# Nanobody mutations against a carrier domain-containing protein

The target is a carrier domain-containing protein from Gammaproteobacteria, or possibly one domain of it.

Target sequence: MKNNEQMLGALLHEVQIMLNEPDVRKDDNFIELGGNSIMAMHIVETLKARDGILVNLAQLLGTRISHVELMRVDDGSGEQK

Starting nanobody, numbered sequentially along the chain: EVQLVESGGGVVQPGGSLRLSCAASGFTFSDNPMYWYRQAAGIERELIASIFDDGIKTYVDSVKGRFTISRDNSENTMYLQMNSLRAEDTGLYYCAKLRDDKRRPYRGSRRFPYWGQGTLVTVSS

Folding the sequences together gives this model.
């Protein structure tokens, strides 16, 4: 779905900025690129606060970026509970 | 001999639009991610948008919703459609390419993109 691609693009951008590396692809692993858990927490918080995107932190640390679950905050489902 | 030539810059009032082009040669364009950077006076070049060979796009937050990156692989050309321009968008706009032979390695390896000469965008009333 196009919505998932937009959220993936936002995640990829935050990784590009955090690592100062423009060549970040969907099949990369964040830790393998030189990321760490402190950086990942900042990315997750930025995407939630600025873009309304929920990012699975454990998956960002452990899987390919394209496999990280992404969801919209406050999409009418009551997920703020 | 990688060559990148930007065009389409100019003077525009706030709220206006411009479309930038980046003509590329000397490499297999369709296999490469392409990037737009901009540089305001006194500031380092900043990445503002990327487009990958699979069509995924990234944008810095300050341009999201206003700028659209695109590419035409048959014309070896990348574009940046810039709408709702603001004074802070003023600067030199560069297209950029990374080295062909290293796509994902080793974070400690510095990979400097190839740059064009830049095209000037001025947003003023």

All structures and effects on binding described here come from computation rather than measurement.

## S50F+D53N+T58V

In the nanobody's CDR2, S50 and T58 hydrogen-bond to target Q16, T58 also rests on target G9, L12 and H13, and D53 has no steady contact. What does S50F+D53N+T58V do?

It is predicted to weaken binding greatly, so the starting nanobody remains the parent, the best design so far. No reliable pose emerges. Neither phenylalanine nor valine has a hydroxyl to offer Q16, a plausible cause, though the mutations cannot be judged separately.

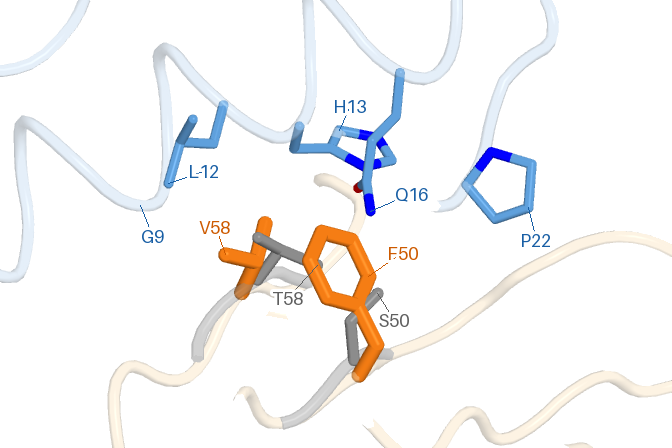
T58V and S50F laid onto the parent's pose, with old side chains gray, new ones orange, and target G9, L12, H13, Q16 and P22 blue. Dashes in these pictures mark polar contacts in a single prediction; some don't hold up in repeat predictions, and the text doesn't count them.

## L98F

L98, in CDR3, lies against target P22 and D23. How does phenylalanine fare in its place?

The design ranks far worse than the parent. Its placement is uncertain, but the rigid ring may fit poorly in a space that suits a branched leucine.

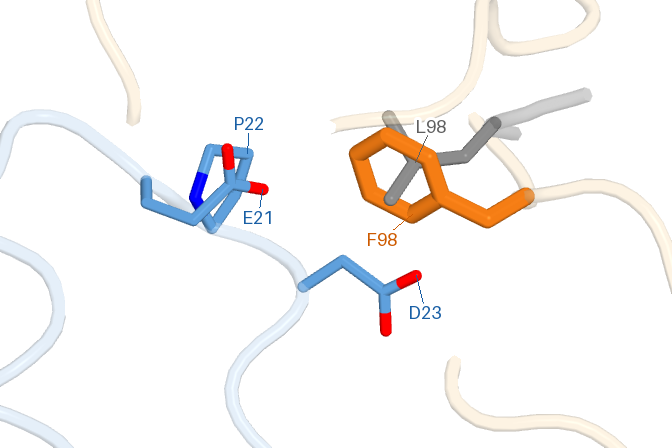
L98F beside target E21, P22 and D23.

## D31K+F52L+K57T

Nanobody F52 sits against target V24 and R25, while K57, also in CDR2, grazes target G9, and D31 in CDR1 has no regular partner. What follows from D31K+F52L+K57T?

The result is a poorer predicted binder, with no dependable pose. Leucine may cover V24 and R25 less well than a flat ring, although the charge changes could also matter.

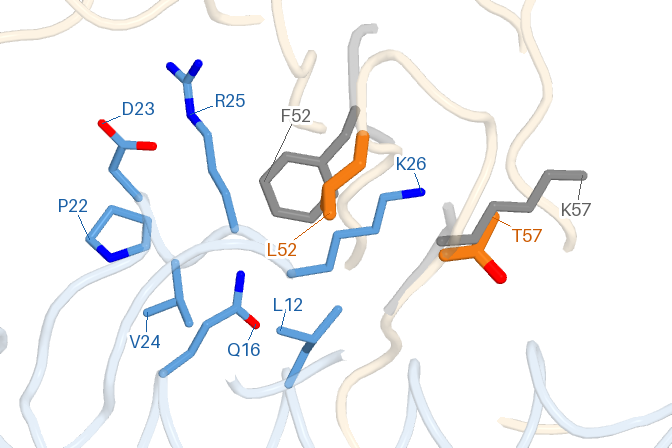
F52L and K57T with target L12, Q16 and P22 through K26.

## Y35N+L98Y

Y35 in CDR1 leans on target P22 and hydrogen-bonds to its backbone, and nanobody L98 touches target P22 and D23. What happens with Y35N+L98Y?

The pair is predicted to be very damaging, and the complex cannot be modelled with confidence. Asparagine is probably too short to replace tyrosine against P22, while position 98 again receives a ring that may crowd the site.

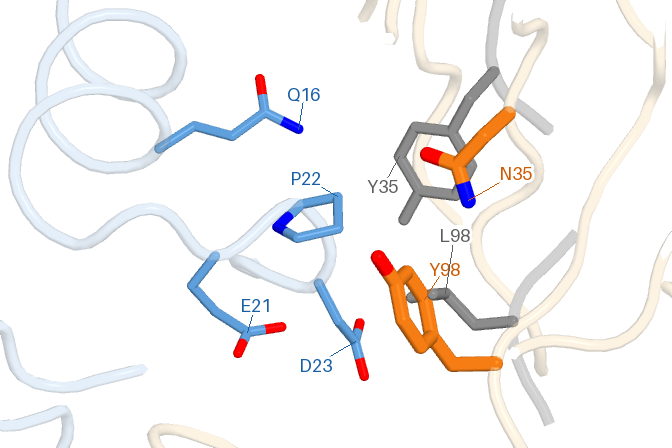
L98Y and Y35N near target Q16, E21, P22 and D23.

## F52Q

The ring of nanobody F52 covers target V24 and R25. What is the effect of glutamine here?

This mutation is predicted to weaken binding. New contacts cannot be assigned, but a flexible polar chain presumably lacks the broad face that phenylalanine presents to valine and the arginine stalk.

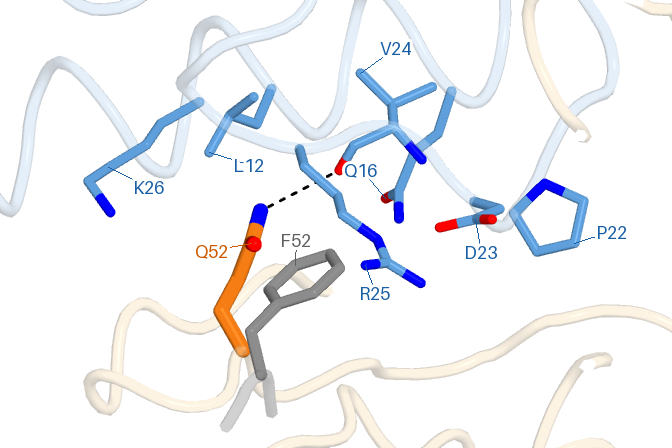
F52Q with target L12, Q16 and P22 through K26.

## R104L

R104 in CDR3 forms a salt bridge with target D28. How does R104L compare with the parent?

It ranks better and becomes the new parent. L104 makes no steady contact, but neighboring R103 now lies against target D23 and forms salt bridges with both D23 and D28. Removing one arginine seems to let the other settle between these acids.

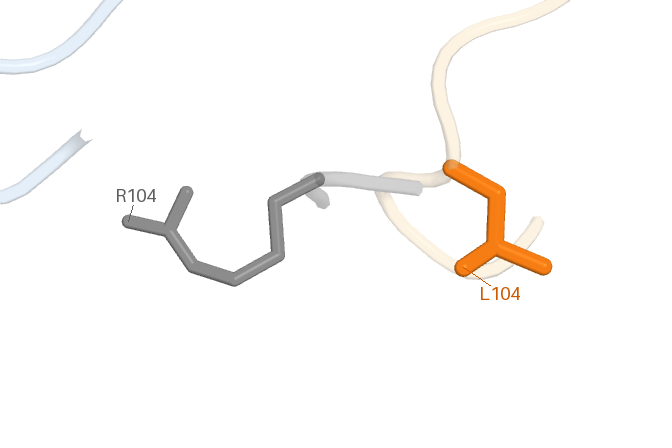
R104L, with the old binder laid onto the new pose and no target residue close enough to draw.

## R103K+P105S+R111G

In CDR3, R103 bridges target D23 and D28, hydrogen-bonds to the D23 backbone and touches R25. Nanobody P105 brushes target L33, and R111 pairs with target E21 and D23. What does R103K+P105S+R111G do?

It is predicted to be very harmful and yields no trustworthy pose. Glycine cannot form salt bridges, and lysine keeps the charge but lacks arginine's forked hydrogen-bonding tip. Either could loosen the hold on the acidic patch, as could the loss of proline's rigidity.

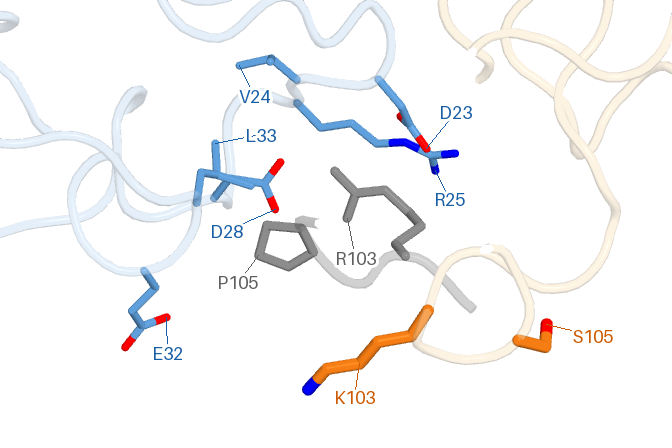
R103K and P105S laid onto the parent's pose, by target D23, V24, R25, D28, E32 and L33.

## P33I

P33 in CDR1 rests against target R25. How does isoleucine do there?

This design is a far poorer predicted binder, and its position on the target is unresolved. Proline's compact ring may both shape the loop and leave room for R25 in a way that isoleucine cannot.

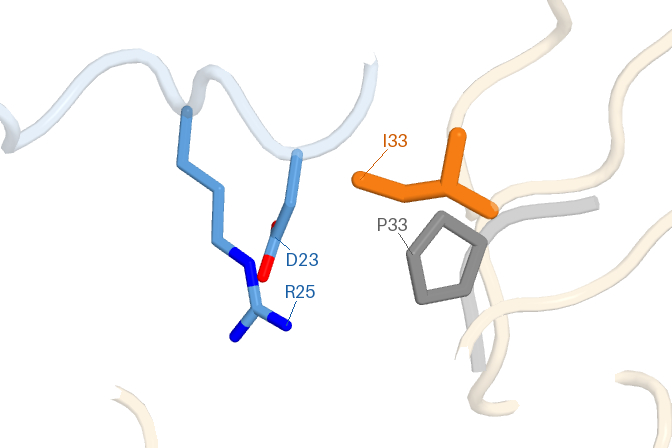
P33I next to target D23 and R25.

## F52Y

Nanobody F52 contacts target V24 and R25. What comes of adding a hydroxyl to its ring?

F52Y ranks far worse than the parent. With no reliable pose, the reason is a guess: the hydroxyl may be crowded, or buried without a partner. Together with F52Q, this suggests that polar groups suit the site poorly.

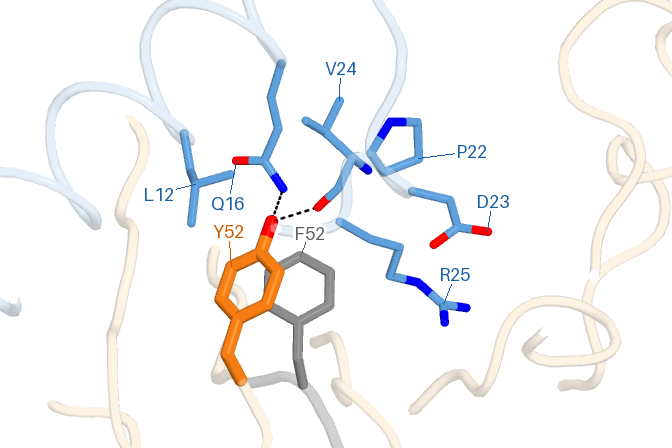
F52Y among target L12, Q16 and P22 through R25.

## S50K+L98N+R103K

Nanobody S50 hydrogen-bonds to target Q16, L98 touches target P22 and D23, and R103 engages target D23, R25 and D28. Where does S50K+L98N+R103K rank?

It ranks far worse, and no clear binding arrangement appears. A long lysine may not fit at 50, asparagine gives up nonpolar surface at 98, and lysine may bridge the acids less well at 103. Their separate costs are unknown.

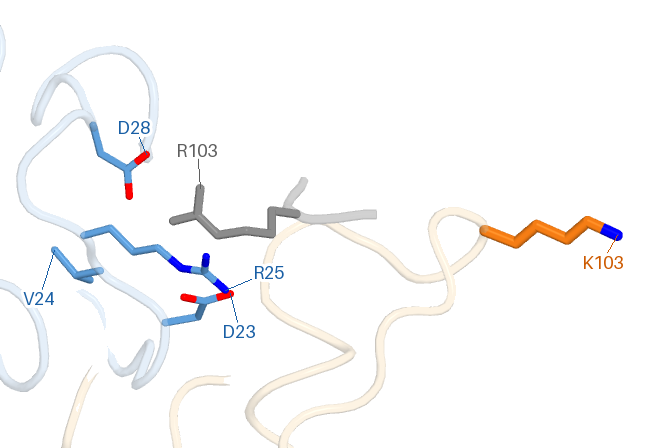
R103K laid onto the parent's pose, with target D23, V24, R25 and D28.

## F52L

Nanobody F52 lies over target V24 and R25. What does leucine do here as the only mutation?

It is predicted to be harmful, with the pose left in doubt. Hydrophobicity alone appears insufficient. Since leucine, glutamine and tyrosine all rank below phenylalanine, the site seems to prefer a flat, wholly nonpolar ring.

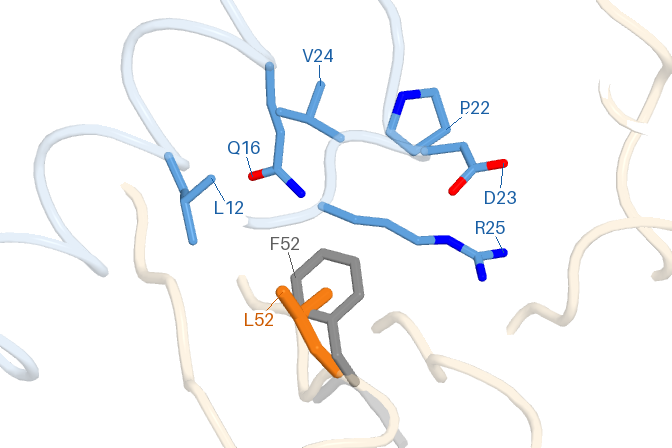
F52L with target L12, Q16 and P22 through R25.

## S50L+S109K+R111K

Nanobody S50 bonds to target Q16, R111 forms salt bridges with target E21 and D23, and S109 in CDR3 has no lasting contact. How does S50L+S109K+R111K fare?

Binding is predicted to weaken sharply, and the nanobody cannot be placed reliably. Every design that enlarges S50 has ranked far worse, which fits a need for a small hydroxyl side chain, but each also carries other mutations. Here, lysine may also be a poor substitute for R111.

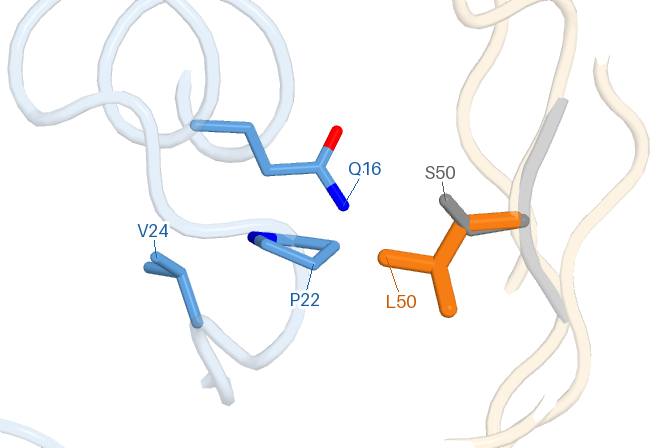
S50L laid onto the parent's pose, near target Q16, P22 and V24.

## K102S+P113L

Neither K102 nor P113, both in CDR3, touches the target consistently. What is the effect of K102S+P113L?

The pair is predicted to be advantageous and is carried forward with R104L. Neither new residue gains a steady contact, and nanobody R103 stops resting on target R25. The contacts do not explain the gain, though a change in the loop's preferred shape is possible.

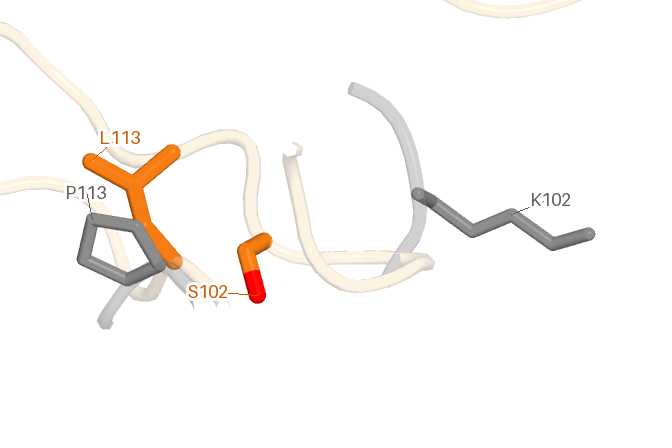
P113L and K102S, with no target residue near enough to draw.

## Y106L

Y106 in CDR3 lies against target L19 and G34. What happens when it becomes leucine?

The mutation is predicted to be tolerated, ranking about level with the parent, which is kept. L106 has no steady contact. Nanobody R103 regains its contact with target R25, while R111 loses its salt bridge to target E21. These shifts may offset each other, or the tyrosine may contribute little.

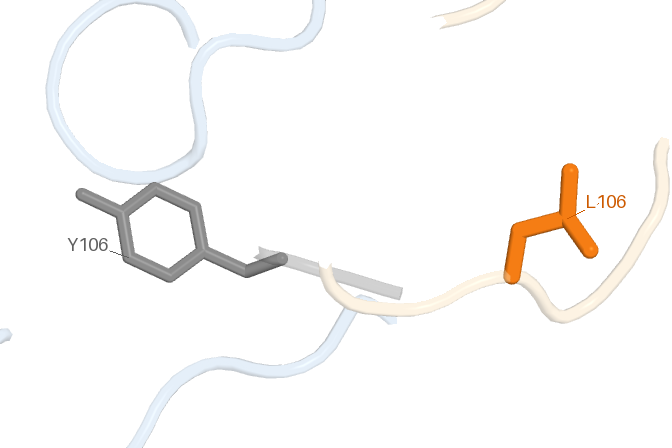
Y106L, with the old binder laid onto the new pose and no target residue within drawing range.

## D101S+L104P+F112A

D101, L104 and F112 all lie in CDR3 without steady target partners. What does D101S+L104P+F112A do?

It is predicted to strengthen binding, and this design becomes the parent. S101 makes a backbone hydrogen bond with target R25, while P104 and A112 have no steady contacts. Nanobody R103 again rests on R25, and L113 now meets target P22. In exchange, R103 loses its hydrogen bond to the target D23 backbone, and nanobody L47 and T58 no longer pack against target P22 and Q16, respectively.

The loop may be reseating itself, perhaps helped by shedding a negative charge near the target's acids. No single mutation can be credited.

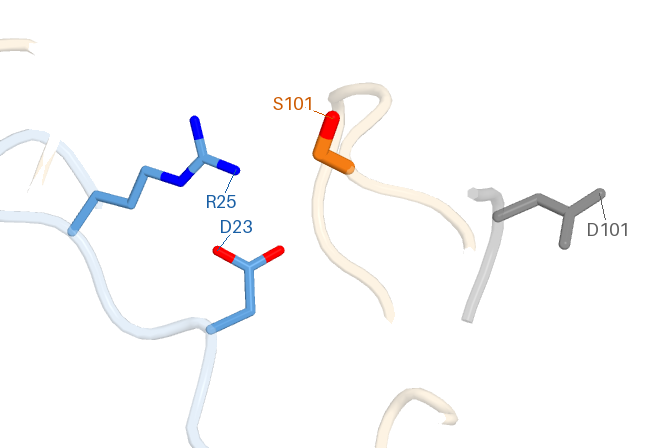
D101S beside target D23 and R25, with the old binder laid onto the new pose.

## T58H+S101L+R103K

Nanobody T58 sits on target G9, L12 and H13 and hydrogen-bonds to Q16. In CDR3, S101 bonds to target R25, and R103 bridges target D23 and D28. How does T58H+S101L+R103K compare?

It is a much poorer predicted binder, without a credible pose, so the parent stands. Histidine may be too bulky against the target helix. R103K again appears in a design that ranks far worse, although it is never tested alone.

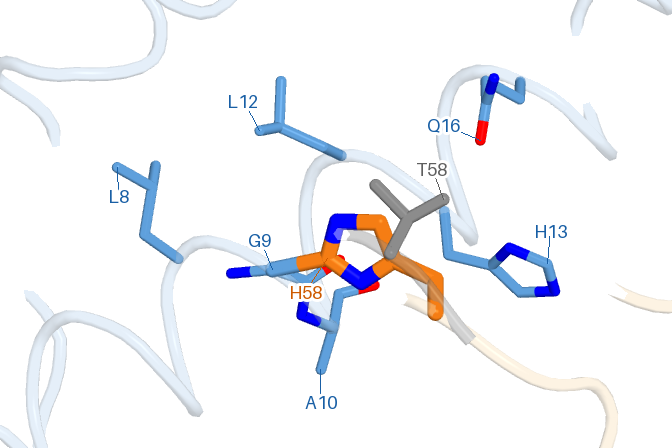
T58H with target L8, G9, A10, L12, H13 and Q16.

## The best design: D101S+K102S+R104P+F112A+P113L

The best design accumulates R104L, then K102S+P113L, then D101S+L104P+F112A. It ranks far better than the start, and its interface is predicted with confidence. All its mutations lie in CDR3.

Final sequence: EVQLVESGGGVVQPGGSLRLSCAASGFTFSDNPMYWYRQAAGIERELIASIFDDGIKTYVDSVKGRFTISRDNSENTMYLQMNSLRAEDTGLYYCAKLRDSSRPPYRGSRRALYWGQGTLVTVSS

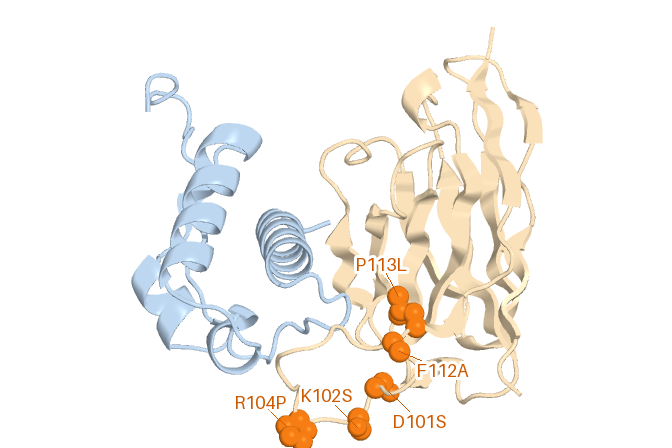
The final complex, with the target pale blue, the binder pale orange and side chains that differ from the start as orange spheres.

## What this target wants from a binder

The predictions favor a close fit around the target loop from P22 to R25. Single mutations give the clearest evidence, supporting a compact proline at nanobody position 33, phenylalanine at 52, and leucine over an aromatic ring at 98. Nanobody Y35 and L113 add packing on target P22.

They also appear to favor arginines facing the target's acids, with nanobody R103 bridging D23 and D28 and R111 pairing with D23. Small hydroxyl side chains at nanobody positions 50 and 58 seem to suit target Q16. Both preferences rest on combined mutations and are less certain. Salt bridges from nanobody D54, D61 and K64 to target K26, R50 and D51, respectively, are present but untested.

The predictions argue against replacing F52 with leucine or a polar residue, adding bulk at 33, 50, 58 or 98, and assuming that lysine can stand in for arginine. They favor keeping these contacts and varying the CDR3 positions around them, where even giving up a salt bridge can improve predicted binding when a neighbor takes it over.